# A nanobody against a DUF2267 domain-containing protein

The surface covered by this nanobody lay on the DUF2267 domain-containing protein from Hyphomicrobiales. It ran from a glycine-rich loop along a helix and took in a patch near the C-terminus. All structures and binding outcomes were evaluated in silico, not measured.

Target sequence: MNEIISRIAAAAGISEETALEAVTIILNFLKKDGPQEEVDKVIAAMPGAENLVSAEERGGGMLGNMLGGAMGAMGALNKLTSAGLDMGEIQTVTRELVKVAREHAGDEIVDKVIDGIPGLGQIV

Starting nanobody: QVQLVESGGGLVQPGGRLRLSCAASGFISDIYMMQWYRQSPGTERELVAAILLDTGFADYGDSVKGRFTISRDNAKTTVYLEMNSLKPEDTATYYCSAIRGSRKYWGRGTQVTVSS

Modelled complex:
Amino acid sequence: MNEIISRIAAAAGISEETALEAVTIILNFLKKDGPQEEVDKVIAAMPGAENLVSAEERGGGMLGNMLGGAMGAMGALNKLTSAGLDMGEIQTVTRELVKVAREHAGDEIVDKVIDGIPGLGQIV
Amino acid sequence: QVQLVESGGGLVQPGGRLRLSCAASGFISDIYMMQWYRQSPGTERELVAAILLDTGFADYGDSVKGRFTISRDNAKTTVYLEMNSLKPEDTATYYCSAIRGSRKYWGRGTQVTVSS
């Protein structure tokens, strides 16, 4: 996971700490709102990604509702902005994370994740 | 450097409708997303609706989905919230928000009251 975070941080021009926070927000969003089987496969394929995802998010946890309502991808964008990322940085982090996911889990699984989340294709 | 001015709030009966407007001015060229929040006394501010200005993609909180519609005027960076089938629980101060870069800007709010 450290190598993946360093790659994403370099691509987006952000600190590794900010990149780690951004990736954590994105992975937890995917666990909450994505197609569960496919998301689990992507997370299992990326080294250390499971350490960033809470069990509450996987179980359909109420954390997203407590933090600003259930807005799906728009809620994740709101969290990423609060973490200090601008839109260009968010787009670069997301695109680079998708590239990493494709490298580890394959295009077909990642395509199913993206297609399974309303509006995600509008952001990538 | 971004100023947001909400308008269109008021008193309406249950089942009624209102249209809120939010006009952005100042340094608005890089506003990426605009949002509507609401807050009732004694509660936390709730994100109600959001729209990406470039694409028009919109999303809604569960409590308003199907009843509220957010839209935009691309030429002036104005967003609207069409509120239909209003309920007493929709009573709140409604705030417009804009995200430019990594910074969020807030309007002063407009009151919506749904009461007999």

Numbering is sequential along each chain, not by an antibody scheme. Each candidate carried replacements in the nanobody and was compared with the parent sequence, the best design up to that point. Replacements were carried forward only where stated.

## Candidate 1

In the variant with Asp54 to Ser, Phe57 to His and Ser102 to His, predicted recognition of the target was better, and it became the parent sequence. In CDR2, His57 kept the target's Met74 and Gly119 and exchanged Gln122 for Pro118, while position 54 still had no lasting contact. In CDR3, Ser102 had met only target Asp86; His102 also reached Leu85 and hydrogen-bonded to Glu89 and the Gly84 backbone. The binder's Asp59 gained hydrogen bonds to the backbone of target Ala73 and Met74. The added polar contacts may explain the gain, though no replacement was isolated.

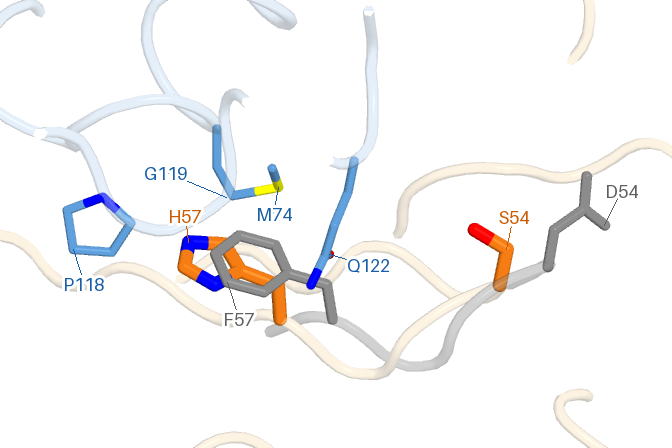
Phe57 to His and Asp54 to Ser, with old side chains gray, new ones orange, and target Met74, Pro118, Gly119 and Gln122 blue. The close-ups each come from a single predicted structure, whose polar contacts are dashed; the text counts only contacts that most of the models share.

## Candidate 2

There was reason to expect that His57 to Trp, His102 to Trp and Lys104 to Arg would make binding much weaker. No reliable pose emerged. The tryptophans may have been too bulky for the histidine sites, and Lys104 had hydrogen-bonded to target Asn78.

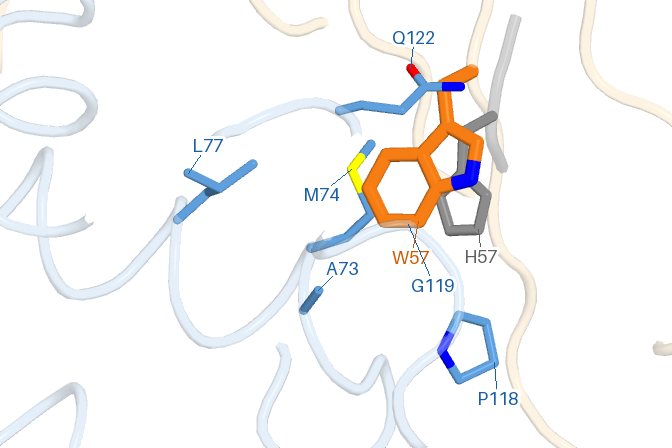
His57 to Trp near target Met74, Pro118 and Gln122.

## Candidate 3

Ala50 to Trp, Ile99 to Thr and His102 to Tyr seemed highly unfavorable to predicted binding, leaving the complex uncertain. Ala50 had sat against target Met74, where an indole might not fit, and Ile99 had offered a nonpolar surface to target Thr81.

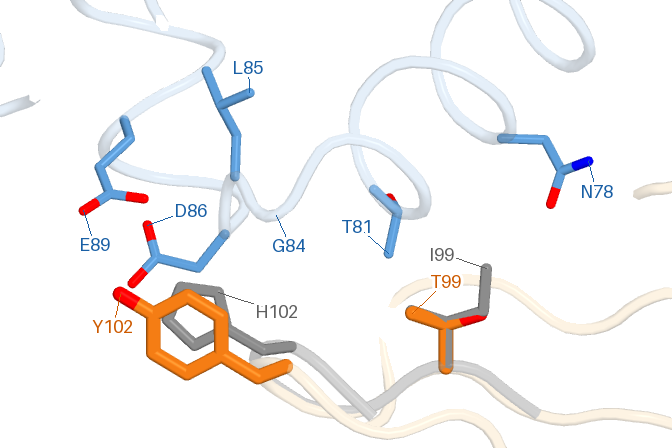
His102 to Tyr and Ile99 to Thr, overlaid on the parent's pose near target Thr81, Gly84 and Glu89.

## Candidate 4

For Leu52 to Ile, Asp59 to Tyr and Ile99 to Ser, the prediction was strongly unfavorable. The model could not place the nanobody with confidence. Leu52 and Asp59 had both contacted target Met74, and tyrosine probably could not reproduce the carboxylate's backbone hydrogen bonds.

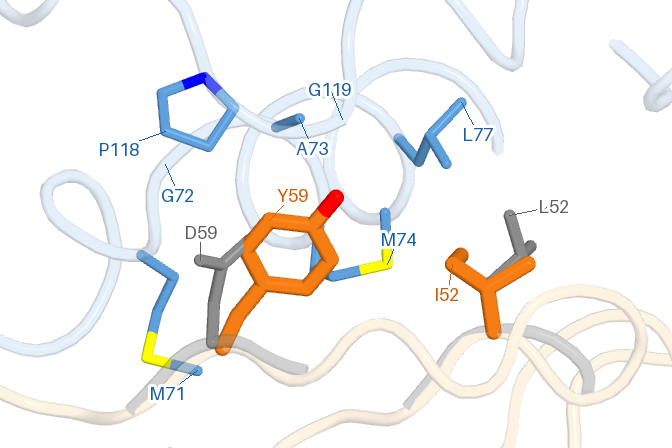
Asp59 to Tyr and Leu52 to Ile, overlaid on the parent's pose near target Met71, Ala73 and Met74.

## Candidate 5

Leu52 to Arg with Ala58 to Val appeared to compromise modelled binding severely, with no dependable pose. Ala58 had only grazed target Met74, whereas Leu52 had rested against it, so a charge beside that nonpolar side chain was the likelier problem.

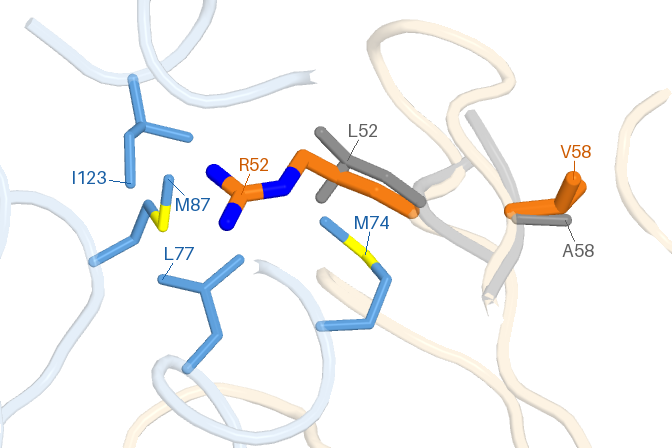
Leu52 to Arg and Ala58 to Val, overlaid on the parent's pose near target Met74 and Leu77.

## Candidate 6

With Gln35 to Asn and Ile99 to Val, predicted recognition improved, and this became the parent sequence. Asn35 in CDR1 kept the hydrogen bond to target Asn78, Val99 kept the contact with Thr81, and framework Leu47 newly reached Asn78. Shorter side chains of the same chemistry perhaps let the helix sit closer.

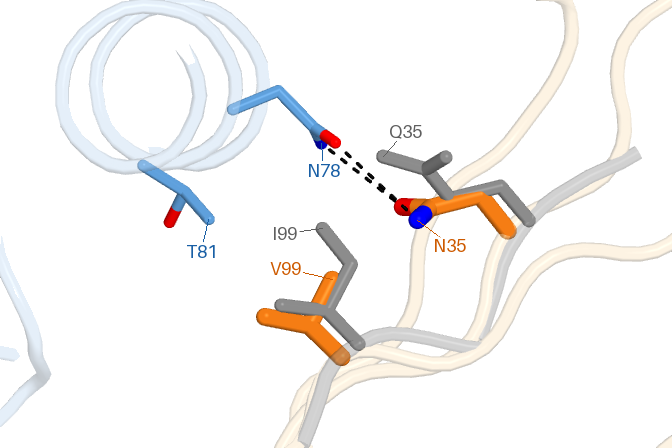
Ile99 to Val and Gln35 to Asn beside target Asn78 and Thr81.

## Candidate 7

His57 to Pro, Gly101 to Asn and Lys104 to Arg were expected to weaken binding greatly. No convincing complex formed. Proline may have distorted CDR2 opposite target Pro118 and Gly119. Gly101 had only brushed target Leu85 and Asp86, but may have given CDR3 a backbone shape that other residues adopt poorly.

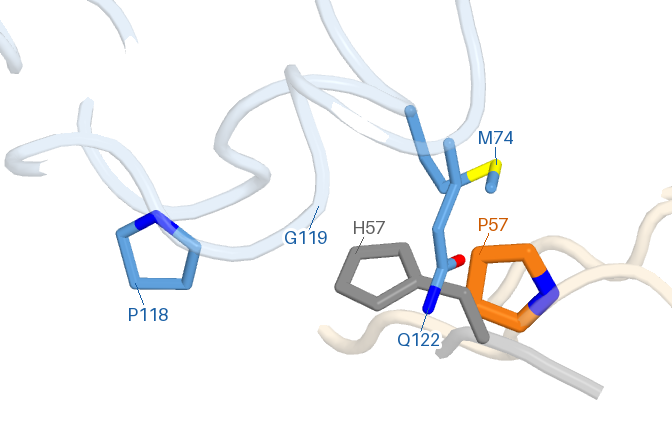
His57 to Pro near target Met74, Pro118 and Gly119.

## Candidate 8

Placed in the parent sequence, Tyr32 to Glu, Asp59 to Asn and Gly101 to Tyr seemed very damaging to predicted binding. The pose was unresolved. Tyr32 had contacted target Met87 and hydrogen-bonded to Thr81. Asn59 preserved aspartate's size but not its charge, which might matter for bonding to the target backbone.

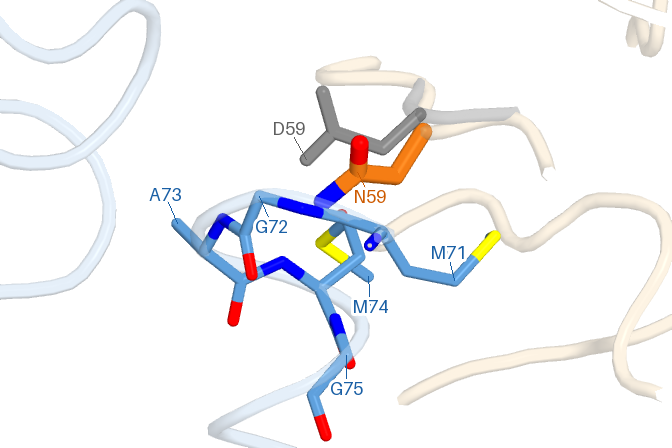
Asp59 to Asn, overlaid on the parent's pose near target Gly72, Ala73 and Met74.

## Candidate 9

For Ile28 to Thr, Tyr32 to Ser and Lys104 to His, the prediction was favorable, and the candidate became the parent sequence. Position 28 still had no stable contact, and Ser32 kept target Met87 without tyrosine's bond to Thr81. Where Lys104 had bonded to target Asn78, His104 lay against Thr81 and hydrogen-bonded to both Thr81 and Ser82, including the latter's backbone. Imidazole, both donor and acceptor, plausibly suited these hydroxyls.

The binder's Met33 also gained Thr81, and His102 traded Asp86 for a close contact with Gly84, while framework Tyr37 and Leu47 let go of Asn78.

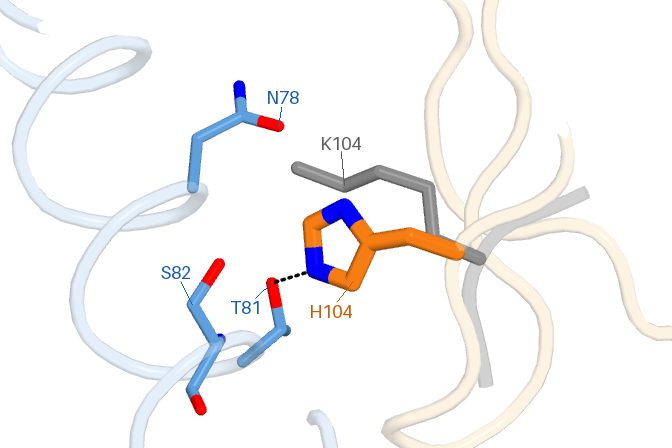
Lys104 to His beside target Asn78, Thr81 and Ser82.

## Candidate 10

Ser32 to Arg, Leu52 to Thr and Asp59 to Trp appeared to impair modelled binding badly, and no trustworthy pose remained. Arginine put a charge opposite target Met87, while the other two replacements probably disturbed the pocket around Met74.

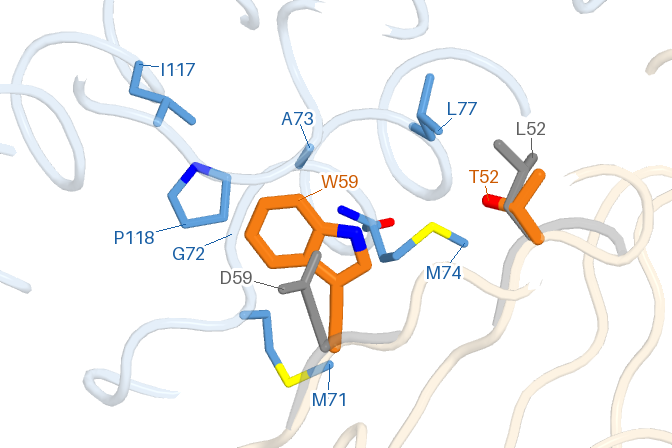
Asp59 to Trp and Leu52 to Thr, overlaid on the parent's pose near target Met71 and Met74.

## Candidate 11

In the variant with Asn35 to Ser, Asp59 to Gln and Gly101 to Arg, predicted recognition was far poorer. Its placement was uncertain. Serine may have fallen short of target Asn78, and glutamine, like asparagine earlier, lacked the charge at 59.

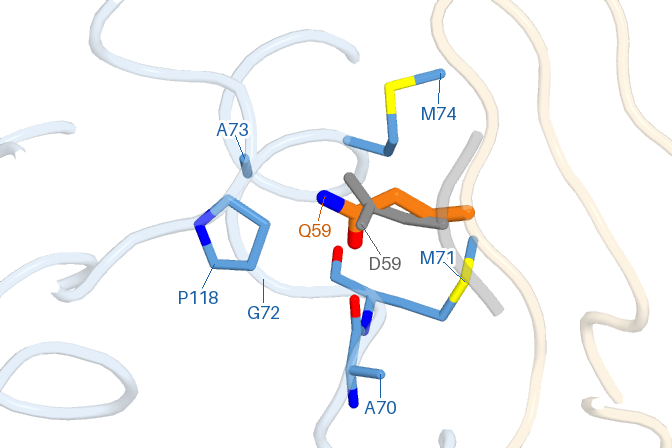
Asp59 to Gln near target Gly72, Ala73 and Met74.

## Candidate 12

There was reason to expect much weaker binding from Asp59 to Val, Gly101 to Arg and His104 to Ala. No credible pose was found. Valine and alanine side chains could not supply the old hydrogen bonds to the target's Ala73–Met74 backbone or to Thr81 and Ser82.

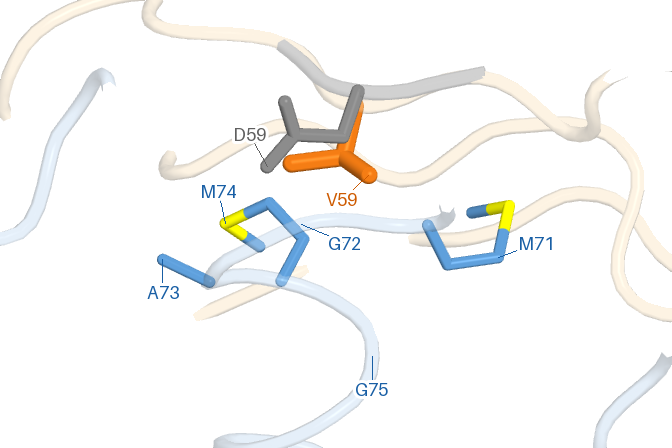
Asp59 to Val, overlaid on the parent's pose near target Ala73 and Met74.

## Candidate 13

Ser32 to Thr, Ile51 to Tyr and His104 to Arg seemed strongly unfavorable to predicted binding. Thr32 kept target Met87, and Tyr51 lost isoleucine's marginal contact with Met74. Arg104 hydrogen-bonded to target Asn78, Thr81 and Ser82, although close contact with Thr81 was lost there and at the binder's Met33. The binder's Tyr37 and Leu47 regained Asn78. These contacts did not explain so large a drop.

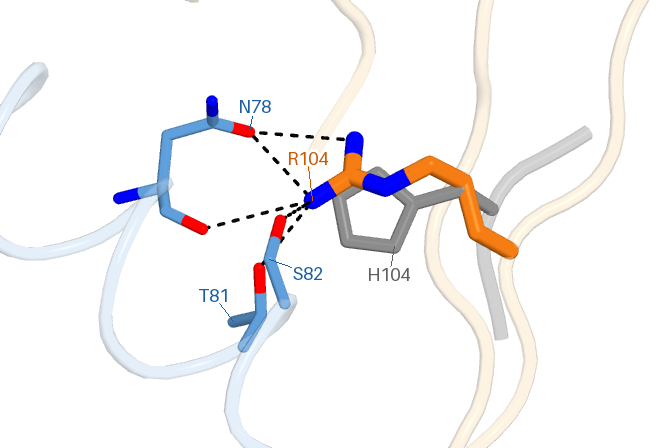
His104 to Arg beside target Asn78, Thr81 and Ser82.

## Candidate 14

For Asn35 to Gln, Val99 to Leu and Gly101 to Ala, the forecast was very unfavorable, without a reliable complex. Each side chain grew by just one carbon, suggesting little spare room along target Asn78 and Thr81 or a need for glycine in CDR3.

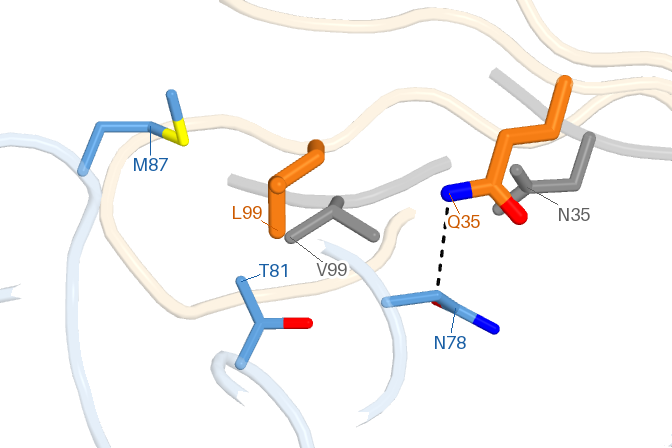
Val99 to Leu and Asn35 to Gln near target Asn78 and Thr81.

## Candidate 15

Ser32 to Leu with Asp59 to Glu appeared to compromise modelled binding. Leu32 lost target Met87 and only skimmed Thr81, which the binder's Met33 released; His57 gained a hydrogen bond to target Gln122. Glu59 lost target Met71 but hydrogen-bonded to the backbone of Gly72, Ala73 and Met74. This was a milder setback than with the uncharged replacements at 59, consistent with a preference for a carboxylate.

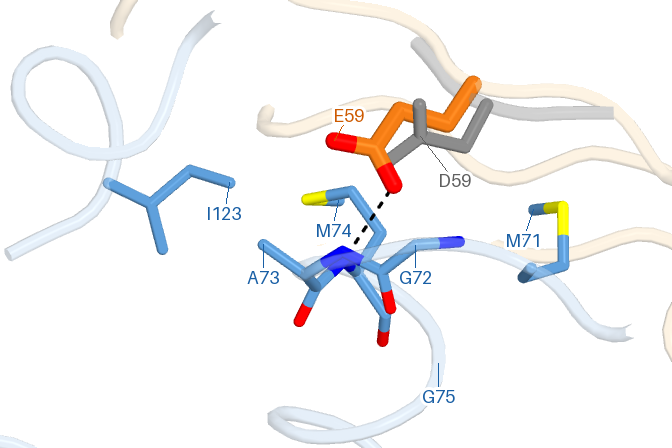
Asp59 to Glu near target Gly72, Ala73 and Met74.

## Candidate 16

With His57 to Phe and His102 to Ser, predicted recognition was essentially intact, and the parent sequence was retained. Phe57 met the same target residues, Met74, Pro118 and Gly119, while Ser102 kept Gly84 and added Leu85. Neither histidine seemed essential in this background, despite their part in candidate 1.

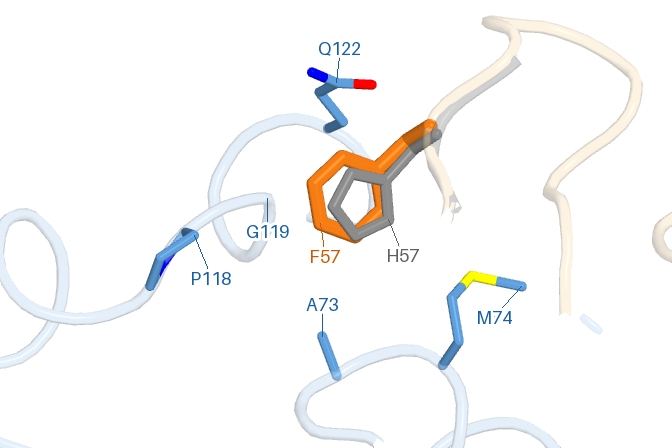
His57 to Phe near target Met74, Pro118 and Gly119.

## Candidate 17

Ser32 to Gly, Ile51 to Ala and Asp59 to Tyr were expected to make binding far weaker. The pose was again ill defined. The side chain facing target Met87 was gone, as was the carboxylate at 59, and shrinking Ile51 may have loosened the base of CDR2.

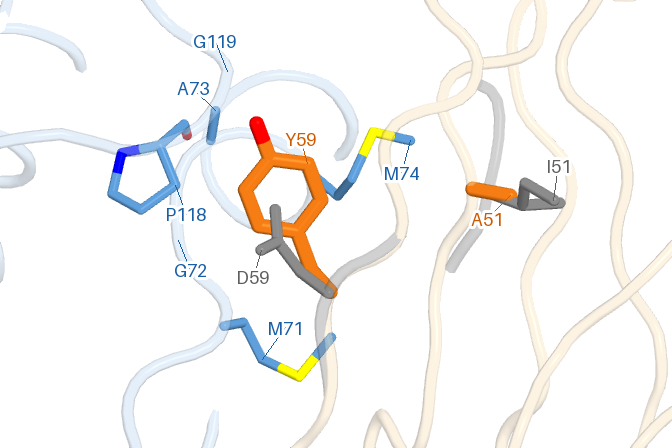
Asp59 to Tyr and Ile51 to Ala, overlaid on the parent's pose near target Ala73 and Met74.

## Candidate 18

Ile51 to Val, Leu52 to Trp and Gly101 to Val seemed highly detrimental to predicted binding and gave no secure placement. Smaller, differently branched, charged and now larger residues had all fared badly at 52, hinting that leucine's shape suited target Met74, though none was tried alone.

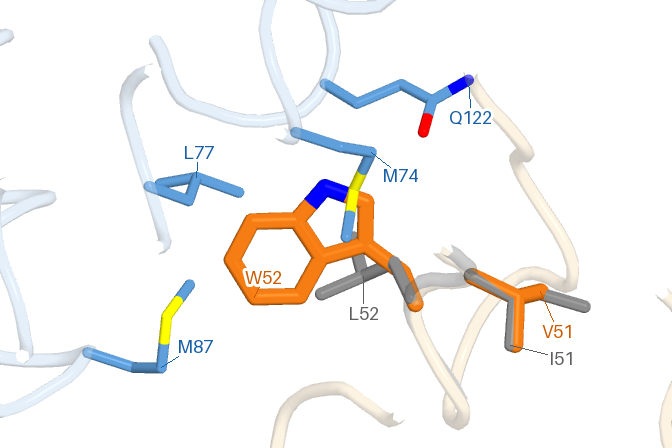
Leu52 to Trp and Ile51 to Val, overlaid on the parent's pose near target Met74 and Leu77.

## Candidate 19

For Asn35 to Gln, His57 to Phe and His104 to Lys, the prediction was strongly unfavorable. Gln35 still bonded to target Asn78, Phe57 exchanged Pro118 for Gln122, and Lys104 left Thr81 and Ser82 for Asn78. The binder's Met33 lost target Thr81, and Asp59 lost Gly72 and its bond to Ala73. Since candidate 16 had tolerated Phe57, the longer residues at 35 and 104 were the likelier cause.

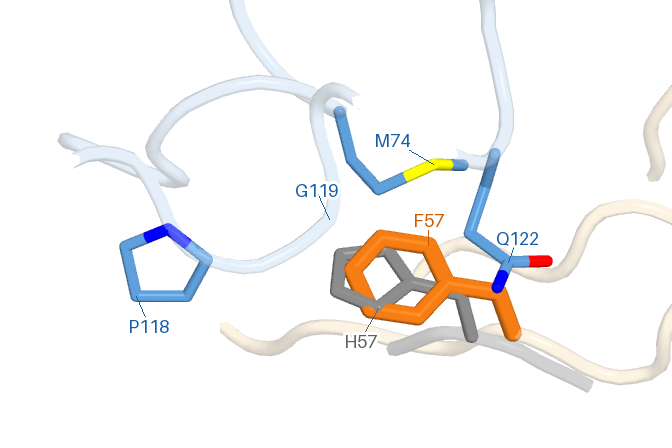
His57 to Phe near target Met74, Gly119 and Gln122.

## What the target wants from a binder

The best design was candidate 9, which also carried the replacements from candidates 1 and 6. It was predicted to bind far better than the starting nanobody, with moderate confidence in the interface.

Final sequence: QVQLVESGGGLVQPGGRLRLSCAASGFTSDISMMNWYRQSPGTERELVAAILLSTGHADYGDSVKGRFTISRDNAKTTVYLEMNSLKPEDTATYYCSAVRGHRHYWGRGTQVTVSS

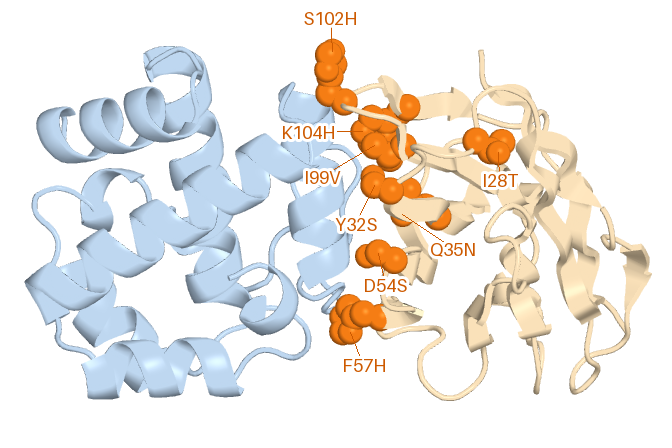
The final complex, with the target pale blue, the binder pale orange and side chains that differ from the start as orange spheres.

The predictions favored enclosing target Met74 with the binder's Met33, Ala50, Leu52 and a modest ring, His or Phe, at 57, with Asp59 hydrogen-bonding to the Ala73–Met74 backbone. Along the target helix they favored compact partners: Asn35 for Asn78, Val99 for Thr81, His104 for Thr81 and Ser82, and Ser32 for Met87. Binder position 102 accepted His or Ser.

They argued against losing the carboxylate at 59, replacing Leu52, Ile51 or Gly101, adding bulk around target Met74, and using long basic residues at 104. Because replacements always came in groups, each of these preferences remained an inference.